# Mutating a minibinder against a Nostoc tetratricopeptide protein

Target, Tetratricopeptide from Nostoc: MFLQGHEDWVNSVAFSPDGQRIVSGSNDKTVRLWDVNGQPIGQPFVGHEDWVRSVAFSPDSQRIVSGSDDETIRIWDATTGDCLRVISYKFCAGLNITGVTGLTSAQRIALKLMGAIDNS

Starting minibinder: NLEVSDSEDEFTMRLPGYSVEDVEAILAVQPGVSFVSSTEDGDNVEAVYILIEDDDSYEVTVYEKDGEVYLSVLPLN

Structure prediction before any mutation:
């Protein structure tokens, strides 16, 4: 069974740690929840302004985190679908370190985690 | 304002304006990142993750010290 309901490509799926639910993120700019049989739970989570590239559950399965090409990460209540927090990648956004020499591997990783581009 | 400290193997960034929870949310959506542990001692929080990228592994630590939040990366190989 596959996840139907997204209006564009699905970029990321993840199971909740409790094994009860699946979350997905799509080029249609939404995050969606599904039961383990692939049936939708509730309405799509709306708020991102570009493609949703990555989704994950919090360890207690009560929150969902999504990352988007709109340069934000959003934290959602997994039960209500409310957006609880918007976090900017902007600490290193716009920094491109592709092909830059002189950075240690730890420096490259830290910069990338905080939004730098490295297309090596 | 970005403050950076570096040792031969480890790199630490100060992240003004971010909470530990904010940085943990950023880590949660990164490919290859896995939670290891967290420790709370009063208001001091430390969360440890492992990152695997291209067969290299790294320890990533998010912590608060003196009211400031830090991200530290340590190569493991």
């Amino acid at each position: 069974m596959f996840l139907q309901g997204h209006e564009d490509w699905v970029n990321s799926v993840a199971f909740s740690p409790d094994g009860q639910r699946i979350v997905s993120g799509s080029n249609d700019k939404t995050v969606r929840l599904w039961d383990v049989n692939g049936q939708p739970i509730g309405q799509p989570f709306v708020g991102h302004e570009d493609w949703v590239r990555s989704v994950a559950f919090s360890p207690d399965s009560q929150r969902i985190v999504s990352g988007s090409d709109d340069e934000t990460i959003r934290i959602w209540d997994a039960t209500t679908g409310d957006c609880l927090r918007v976090i900017s990648y902007k600490f290193c956004a716009g920094l491109n370190i592709t092909g830059v020499t002189g950075l240690t591997s730890a420096q490259r990783i830290a910069l990338k985690l905080m939004g730098a581009i490295d297309n090596s | 304002n970005l403050e950076v400290s570096d040792s031969e193997d480890e790199f630490t960034m100060r992240l003004p304006g971010y909470s530990v929870e904010d940085v943990e949310a950023i880590l949660a959506v990164q490919p290859g990142v896995s939670f290891v542990s967290s420790t709370e001692d009063g208001d001091n929080v430390e969360a440890v993750y492992i990152l695997i990228e291209d067969d290299d592994s790294y320890e990533v630590t998010v912590y608060e010290k003196d009211g400031e939040v830090y991200l530290s990366v340590l190569p493991l190989n």

All structures and binding effects described here are predicted by computation, and none is measured in the laboratory.

## L15I + A28L

L15I + A28L is likely to benefit binding relative to the starting design, our first reference. In a binder loop, Ile15 keeps the contacts that leucine makes with target Phe91 and Met114. In the binder's first helix, Ala28 only grazes target Ala56 and Val65, whereas the longer Leu28 rests against Pro59 and Val65. Binder Glu21 also settles against target Ile75. Better coverage of this nonpolar patch may explain the gain, though neither mutation is tested alone. This mutant becomes the reference.

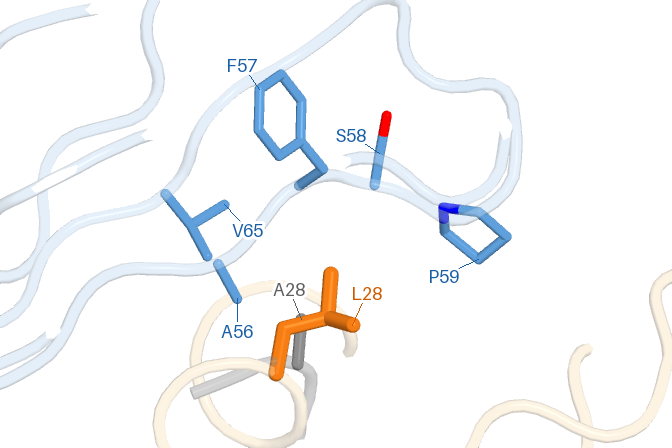
A28L beside target Ala56, Pro59 and Val65, with the old side chain in gray, the new one in orange and the target's residues in blue. Each close-up shows one of several predicted models, with close polar atoms joined by dashes; the description keeps to bonds found in a majority of the models.

## T39S

Under T39S, the predicted affinity stays about where it is. Position 39 lies in the binder's second strand, and neither threonine nor serine holds a contact with the target, so the lost methyl group apparently matters little. The reference keeps Thr39.

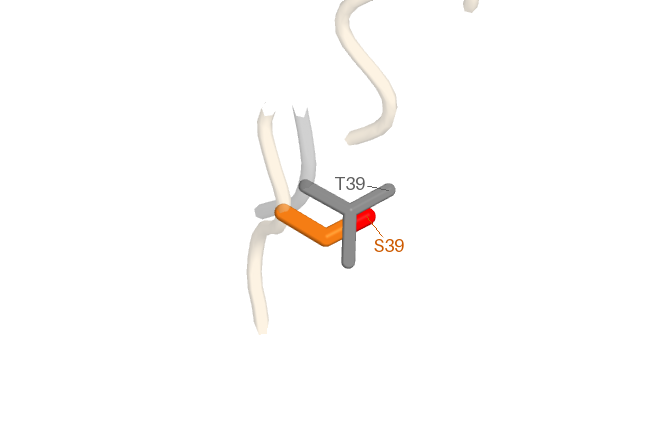
T39S, with no target residue near enough to be drawn.

## A25V + V60D

Probably, A25V + V60D leaves the binder binding far less tightly. In the reference, binder Ala25 nestles from the first helix against target Val65 and Ile75, while binder Val60, in the fourth strand, meets target Leu113. The mutant cannot be placed on the target with confidence, so its contacts are unknown. Branched valine may crowd the space that fits alanine, and aspartate may bring a charge into a greasy contact. Either could be responsible, and both are dropped.

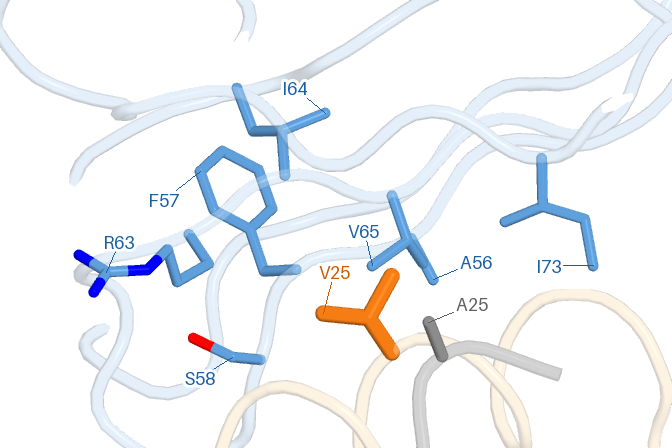
A25V laid onto the earlier design's pose, near target Ala56, Val65 and Ile73.

## L27G + V29A

L27G + V29A is likely to be strongly detrimental to binding. Both mutations trim the binder's first helix. Leu27 leans on target Leu113, which Gly27 hardly reaches. Ala29 retains the backbone hydrogen bond to target Ser54 and the contact with Ile73, but loses valine's contacts with Val65 and Ser66. Binder Ile26 picks up target Ile87, while binder Glu21 leaves target Ile75. The loss of buried nonpolar surface is a plausible cause, and glycine may also loosen the helix. The reference stands.

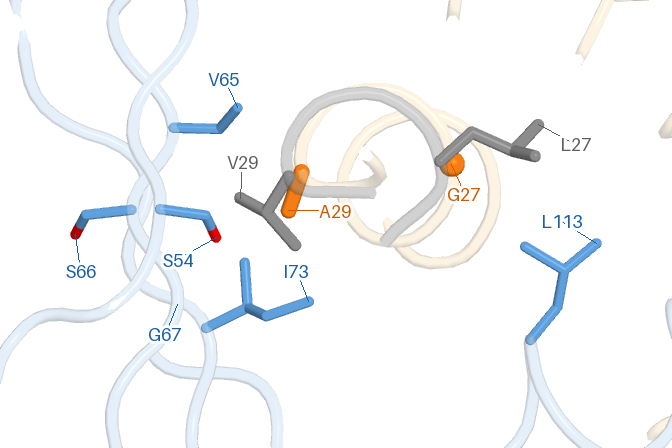
V29A and L27G among target Ser54, Val65, Ser66, Ile73 and Leu113.

## D9V + L28F

Under D9V + L28F, the computed affinity moves downward. Binder loop position 9 only skims target Ala106, as either aspartate or valine. Binder Phe28 keeps leucine's contacts with target Pro59 and Val65 and adds Ser58, so the contacts alone do not explain the decline. The rigid ring may fit less comfortably, or the loop may suffer from trading a soluble side chain for a greasy one. Neither mutation is kept.

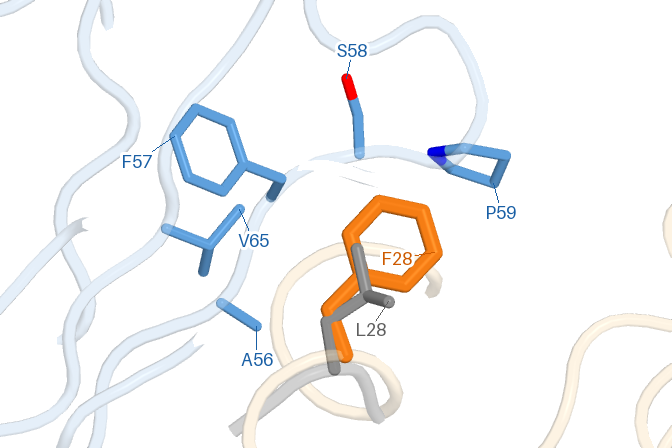
L28F beside target Ser58, Pro59 and Val65.

## L27W + V29I

L27W + V29I probably weakens the binder's hold on the target. Binder Trp27 still meets target Leu113. Binder Ile29 keeps the backbone hydrogen bond to target Ser54 and now presses against that residue as well as Val65 and Ile73, but no longer against Ser66. Elsewhere, binder Tyr18 and Ile26 lose target Met114 and binder Met13 loses target Ala110, although binder Val23 gains Met114.

The extra bulk may shift the binder against the target helix that carries Ala110 and Met114. With the smaller pair also faring poorly, Leu27 and Val29 look well sized, and both stay.

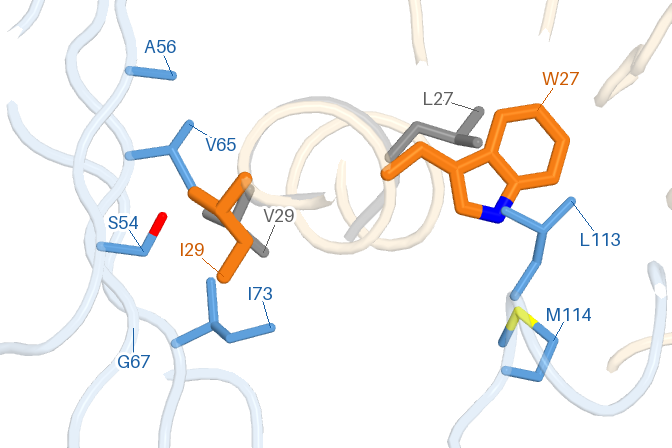
V29I and L27W near target Ser54, Val65, Ile73, Leu113 and Met114.

## L51Y

Relative to the reference, L51Y is likely beneficial for binding. From the binder's third strand, Leu51 touches only target Ile109. Tyr51 spans both Ile109 and Leu113, which sit one turn apart on the target helix. Binder Gln30 also gains a hydrogen bond to the backbone of target Leu113, while binder Tyr18 loses target Met114 and binder Glu53 loses target Ile109.

Here the gain belongs to a single mutation. The broad ring seems suited to covering two neighboring aliphatic side chains, and its hydroxyl can tolerate water. L51Y joins the reference.

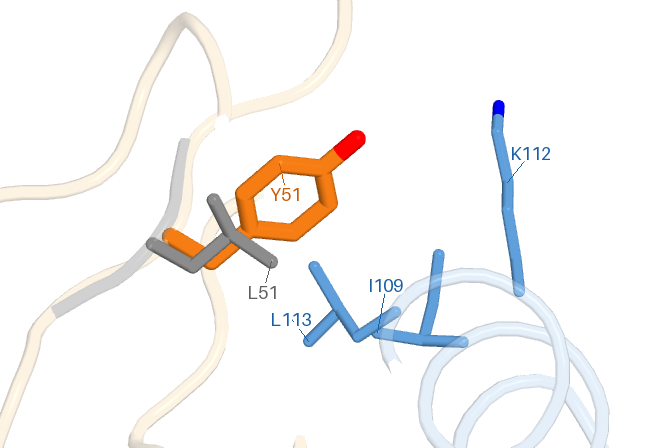
L51Y beside target Ile109, Lys112 and Leu113.

## L71M

Under L71M, the modelled affinity falls. Leu71, in the binder's fifth strand, sits against target Ala110. Met71 keeps that contact and reaches Met114, as does binder Met13. These additions do not account for a decline. One possibility is that flexible methionine costs more to hold in place than compact, branched leucine. Leu71 is retained.

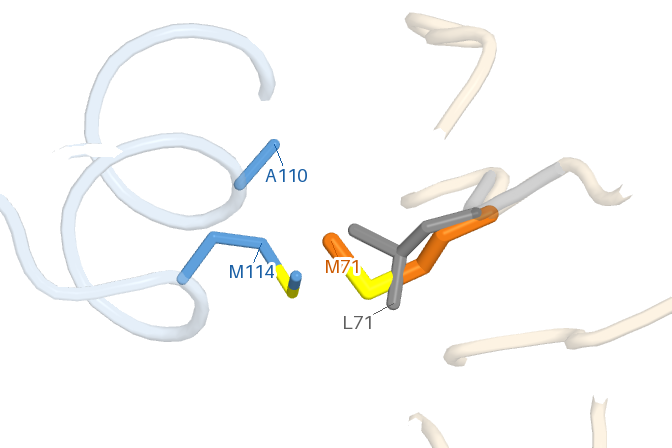
L71M next to target Ala110 and Met114.

## M13H + L28I

Probably, M13H + L28I leaves the binder gripping the target much less tightly. Met13, in the binder's first strand, touches target Phe91 and Ala110, whereas His13 keeps only Phe91. Binder Ile28 retains target Val65 and adds Ala56. Binder Gln30 gains a hydrogen bond to target Tyr89, and binder Asp22 no longer rests against target Arg85.

A polar ring may be a poor substitute for methionine in this hydrophobic spot, and isoleucine suits a helix less well than leucine does. Their effects cannot be separated, and the reference is unchanged.

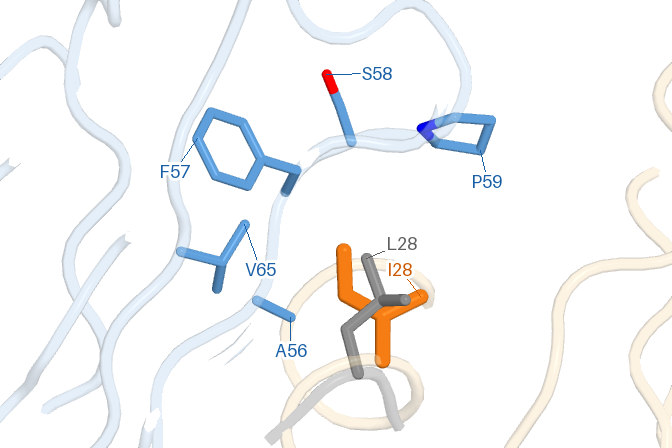
L28I beside target Ala56, Pro59 and Val65.

## F11L + E53V

F11L + E53V is likely detrimental to binding, relative to the reference. Phe11, in the binder's first strand, covers target Ala106, Gln107 and Ala110, but the smaller Leu11 misses Ala110. In the third strand, Glu53 forms a salt bridge with target Lys112, while uncharged Val53 merely brushes Ile109. Binder Gln30 and Val60 also lose their hydrogen bond and nonpolar contact, respectively, with target Leu113. The pair seems to loosen the grip along the target helix, and it is set aside.

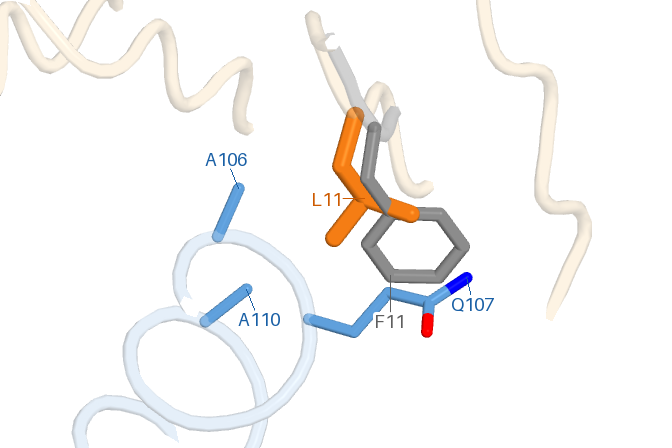
F11L against target Ala106, Gln107 and Ala110.

## E10R + E68K

Under E10R + E68K, the predicted affinity moves upward. Binder Glu10, in a loop, grazes target Ala106, and Arg10 has no lasting contact. Position 68, in the binder's fifth strand, stays clear of the target as either glutamate or lysine. Binder Met13 exchanges target Phe91 for Met114.

Direct contacts offer no clear explanation. Both mutations turn a negative charge positive on a very acidic binder, which may ease repulsion within the binder or with acidic parts of the target. The pair is carried into the reference.

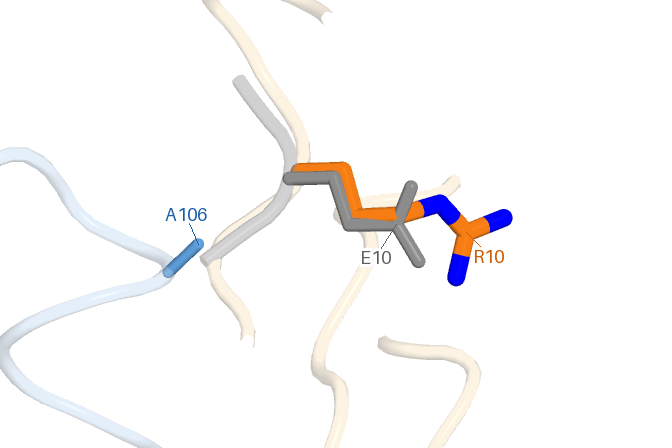
E10R near target Ala106.

## D6Q + D9K

D6Q + D9K probably leaves binding about as tight as before. In a loop near the binder's N-terminus, Asp6 makes no persistent contact, while Gln6 forms a hydrogen bond with target Gln107. Binder Lys9, like aspartate, only skims target Ala106. An exposed hydrogen bond may add little because it replaces bonds to water, and this further shift toward positive charge brings no evident gain. The reference stays.

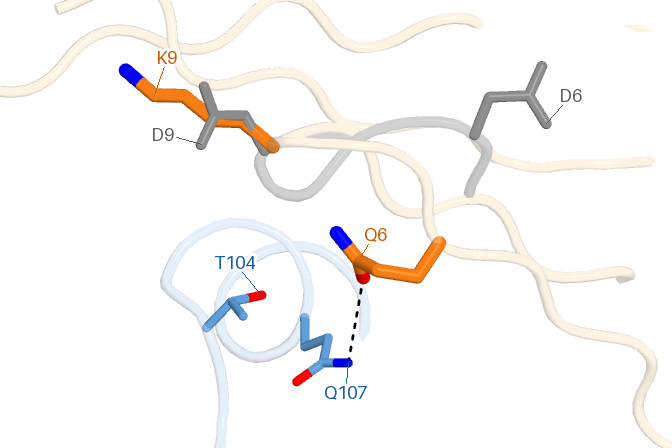
D6Q and D9K near target Thr104 and Gln107, with the old binder laid onto the new pose.

## D6Q + V45K

D6Q + V45K is likely neutral for binding. Binder Gln6 again finds target Gln107, while position 45, in the binder's third strand, engages the target as neither valine nor lysine. The hydrogen bond thus recurs alongside a different mutation, again without a visible benefit. Neither mutation is adopted.

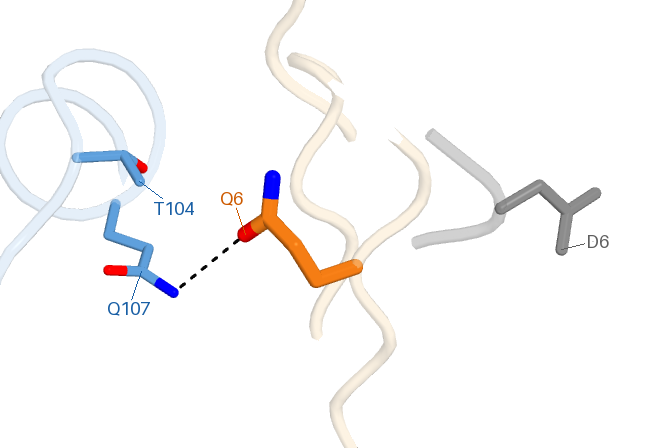
D6Q near target Thr104 and Gln107, with the old binder laid onto the new pose.

## G17Q + P75D

Under G17Q + P75D, the computed affinity hardly moves. Binder loop position 17 only brushes target Arg85, before and after. In the binder's fifth strand, Pro75 rests on target Ala106, while Asp75 makes just glancing contact with Ser105 and Ala106. Binder Asp6 and Tyr58 gain hydrogen bonds to target Gln107 and Ser105, respectively, and binder Gln30 loses its bond to the backbone of target Leu113. These gains and losses may offset one another. The reference is kept.

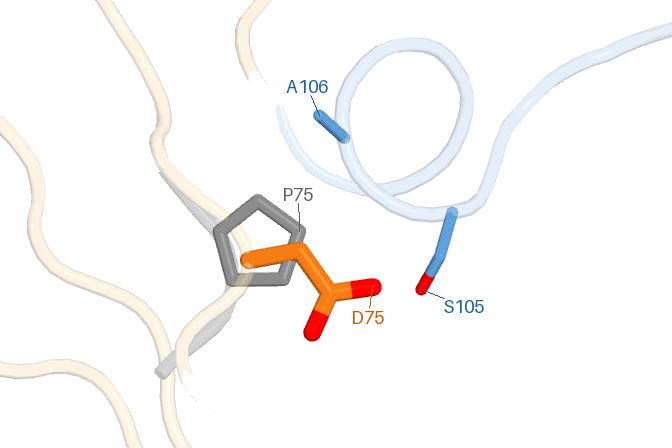
P75D beside target Ser105 and Ala106.

## E8G + N44D

Probably, E8G + N44D leaves the binder holding the target about as tightly. Binder position 8 is in a loop and position 44 in the third strand, and neither engages the target in either form. One negative charge goes and another arrives, so the net charge is unchanged. Binder Asp6 gains a hydrogen bond to target Gln107, showing that this bond does not require glutamine. The pair is not carried forward.

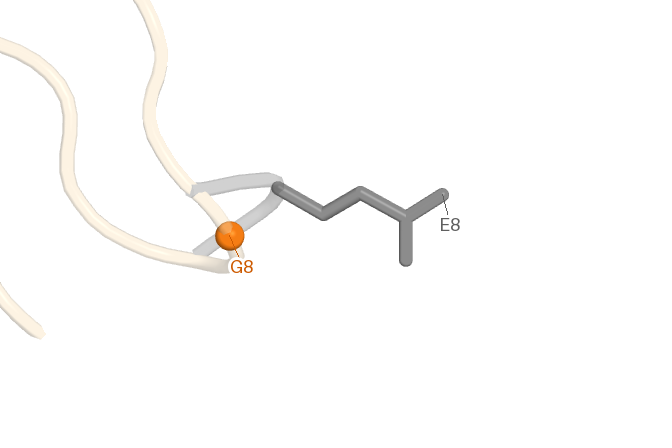
E8G, with no target residue within drawing range.

## D6Q + S57E

Relative to the reference, D6Q + S57E is likely to make little difference to binding. This time binder Gln6 forms no stable bond to the target, and position 57, in the binder's fourth strand, is out of contact as serine or glutamate. Mutants carrying Gln6 fare alike with or without the bond to target Gln107, which suggests that it is dispensable. The reference remains.

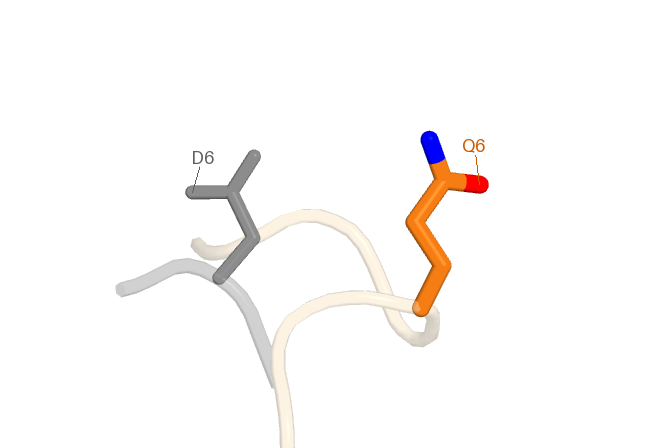
D6Q with the old binder laid onto the new pose and no target residue close enough to draw.

## V4T + D6Q

Under V4T + D6Q, the expected affinity is essentially unchanged. Near the binder's N-terminus, threonine replaces a valine of similar shape, and neither maintains a target contact. Binder Gln6 once more bonds to target Gln107. This end of the binder appears tolerant of polar substitutions, and the reference keeps Val4 and Asp6.

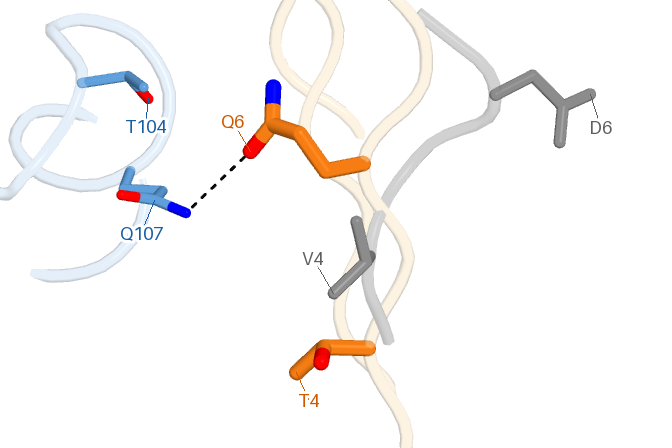
D6Q and V4T near target Thr104 and Gln107, with the old binder laid onto the new pose.

## D9F + R14I

D9F + R14I probably leaves the binder binding less tightly. Binder Phe9 only grazes target Ala106, and Ile14, in the first strand, only grazes target Phe91, just like the residues they replace. Binder Tyr18 trades a hydrogen bond to the backbone of target Tyr89 for one to Ser88, and gains Ile87. Binder Ile26 gains target Tyr89, while binder Val23 loses target Met114.

Both mutations add greasy surface that the target scarcely covers, which may be the cost. Valine at position 9 also appears in a mutant predicted to be weaker, whereas lysine is tolerated, though none is tested alone. The pair is dropped.

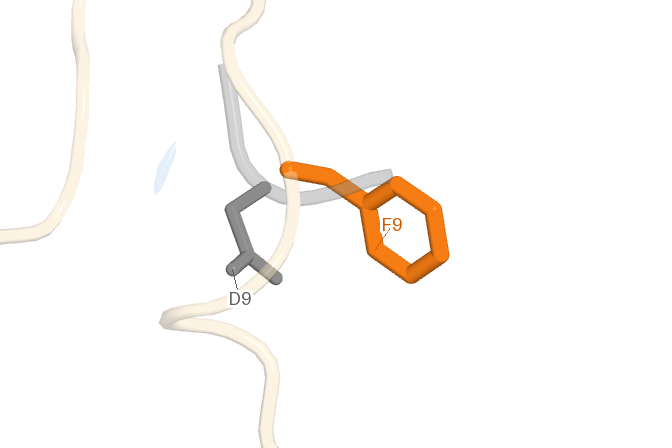
D9F, with no target residue near enough to appear.

## The overall best design

The best design carries E10R + L15I + A28L + L51Y + E68K. It is predicted to bind far better than the starting design, and its interface is modelled with confidence.

Final sequence: NLEVSDSEDRFTMRIPGYSVEDVEAILLVQPGVSFVSSTEDGDNVEAVYIYIEDDDSYEVTVYEKDGKVYLSVLPLN

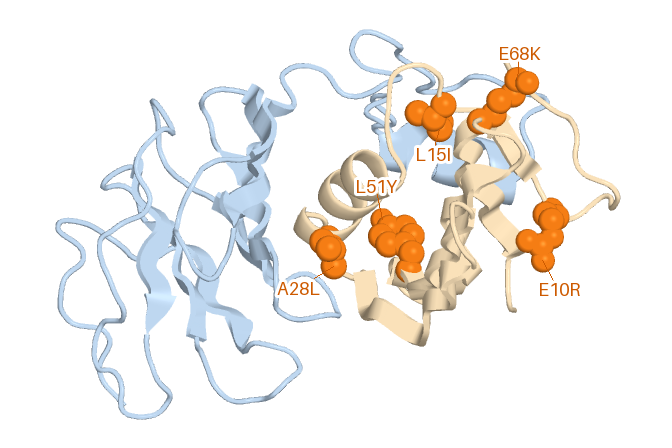
The whole final complex, with the target in pale blue, the binder in pale orange and the side chains that differ from the start as orange spheres.

## What this target wants from a binder

The predictions favor nonpolar coverage of the target helix at Ala106, Ile109, Ala110, Leu113 and Met114. The binder supplies aromatic rings from Phe11, Tyr51 and Tyr58, and other hydrophobic side chains from Met13, Ile15, Leu27, Val60, Leu71 and Val73. Single mutations give the clearest guidance, favoring tyrosine over leucine at 51 and leucine over methionine at 71.

On the target's strands, around Val65, Ile73, Ile75 and Ile87, the predictions favor a closely fitted binder helix: small Ala25, aliphatic Ile26 and Leu28, and medium-sized Val29. These size preferences are tentative, since they come from paired mutations or, for Ile26, from contacts alone.

Polar contacts complete the modelled interface. Acidic binder Glu21, Asp22 and Glu53 pair with target Arg63, Arg85 and Lys112, respectively. Binder Tyr18 bonds to the target backbone at Tyr89 and Phe91, and binder Gln30 to that of Leu113. Away from the interface, Arg10 and Lys68 are favored as a pair.

The predictions argue against placing charged or polar groups in the hydrophobic contacts, shrinking or enlarging binder positions 27 and 29 together, and adding greasy side chains where the target leaves them uncovered. They show little reward for an extra exposed hydrogen bond to target Gln107.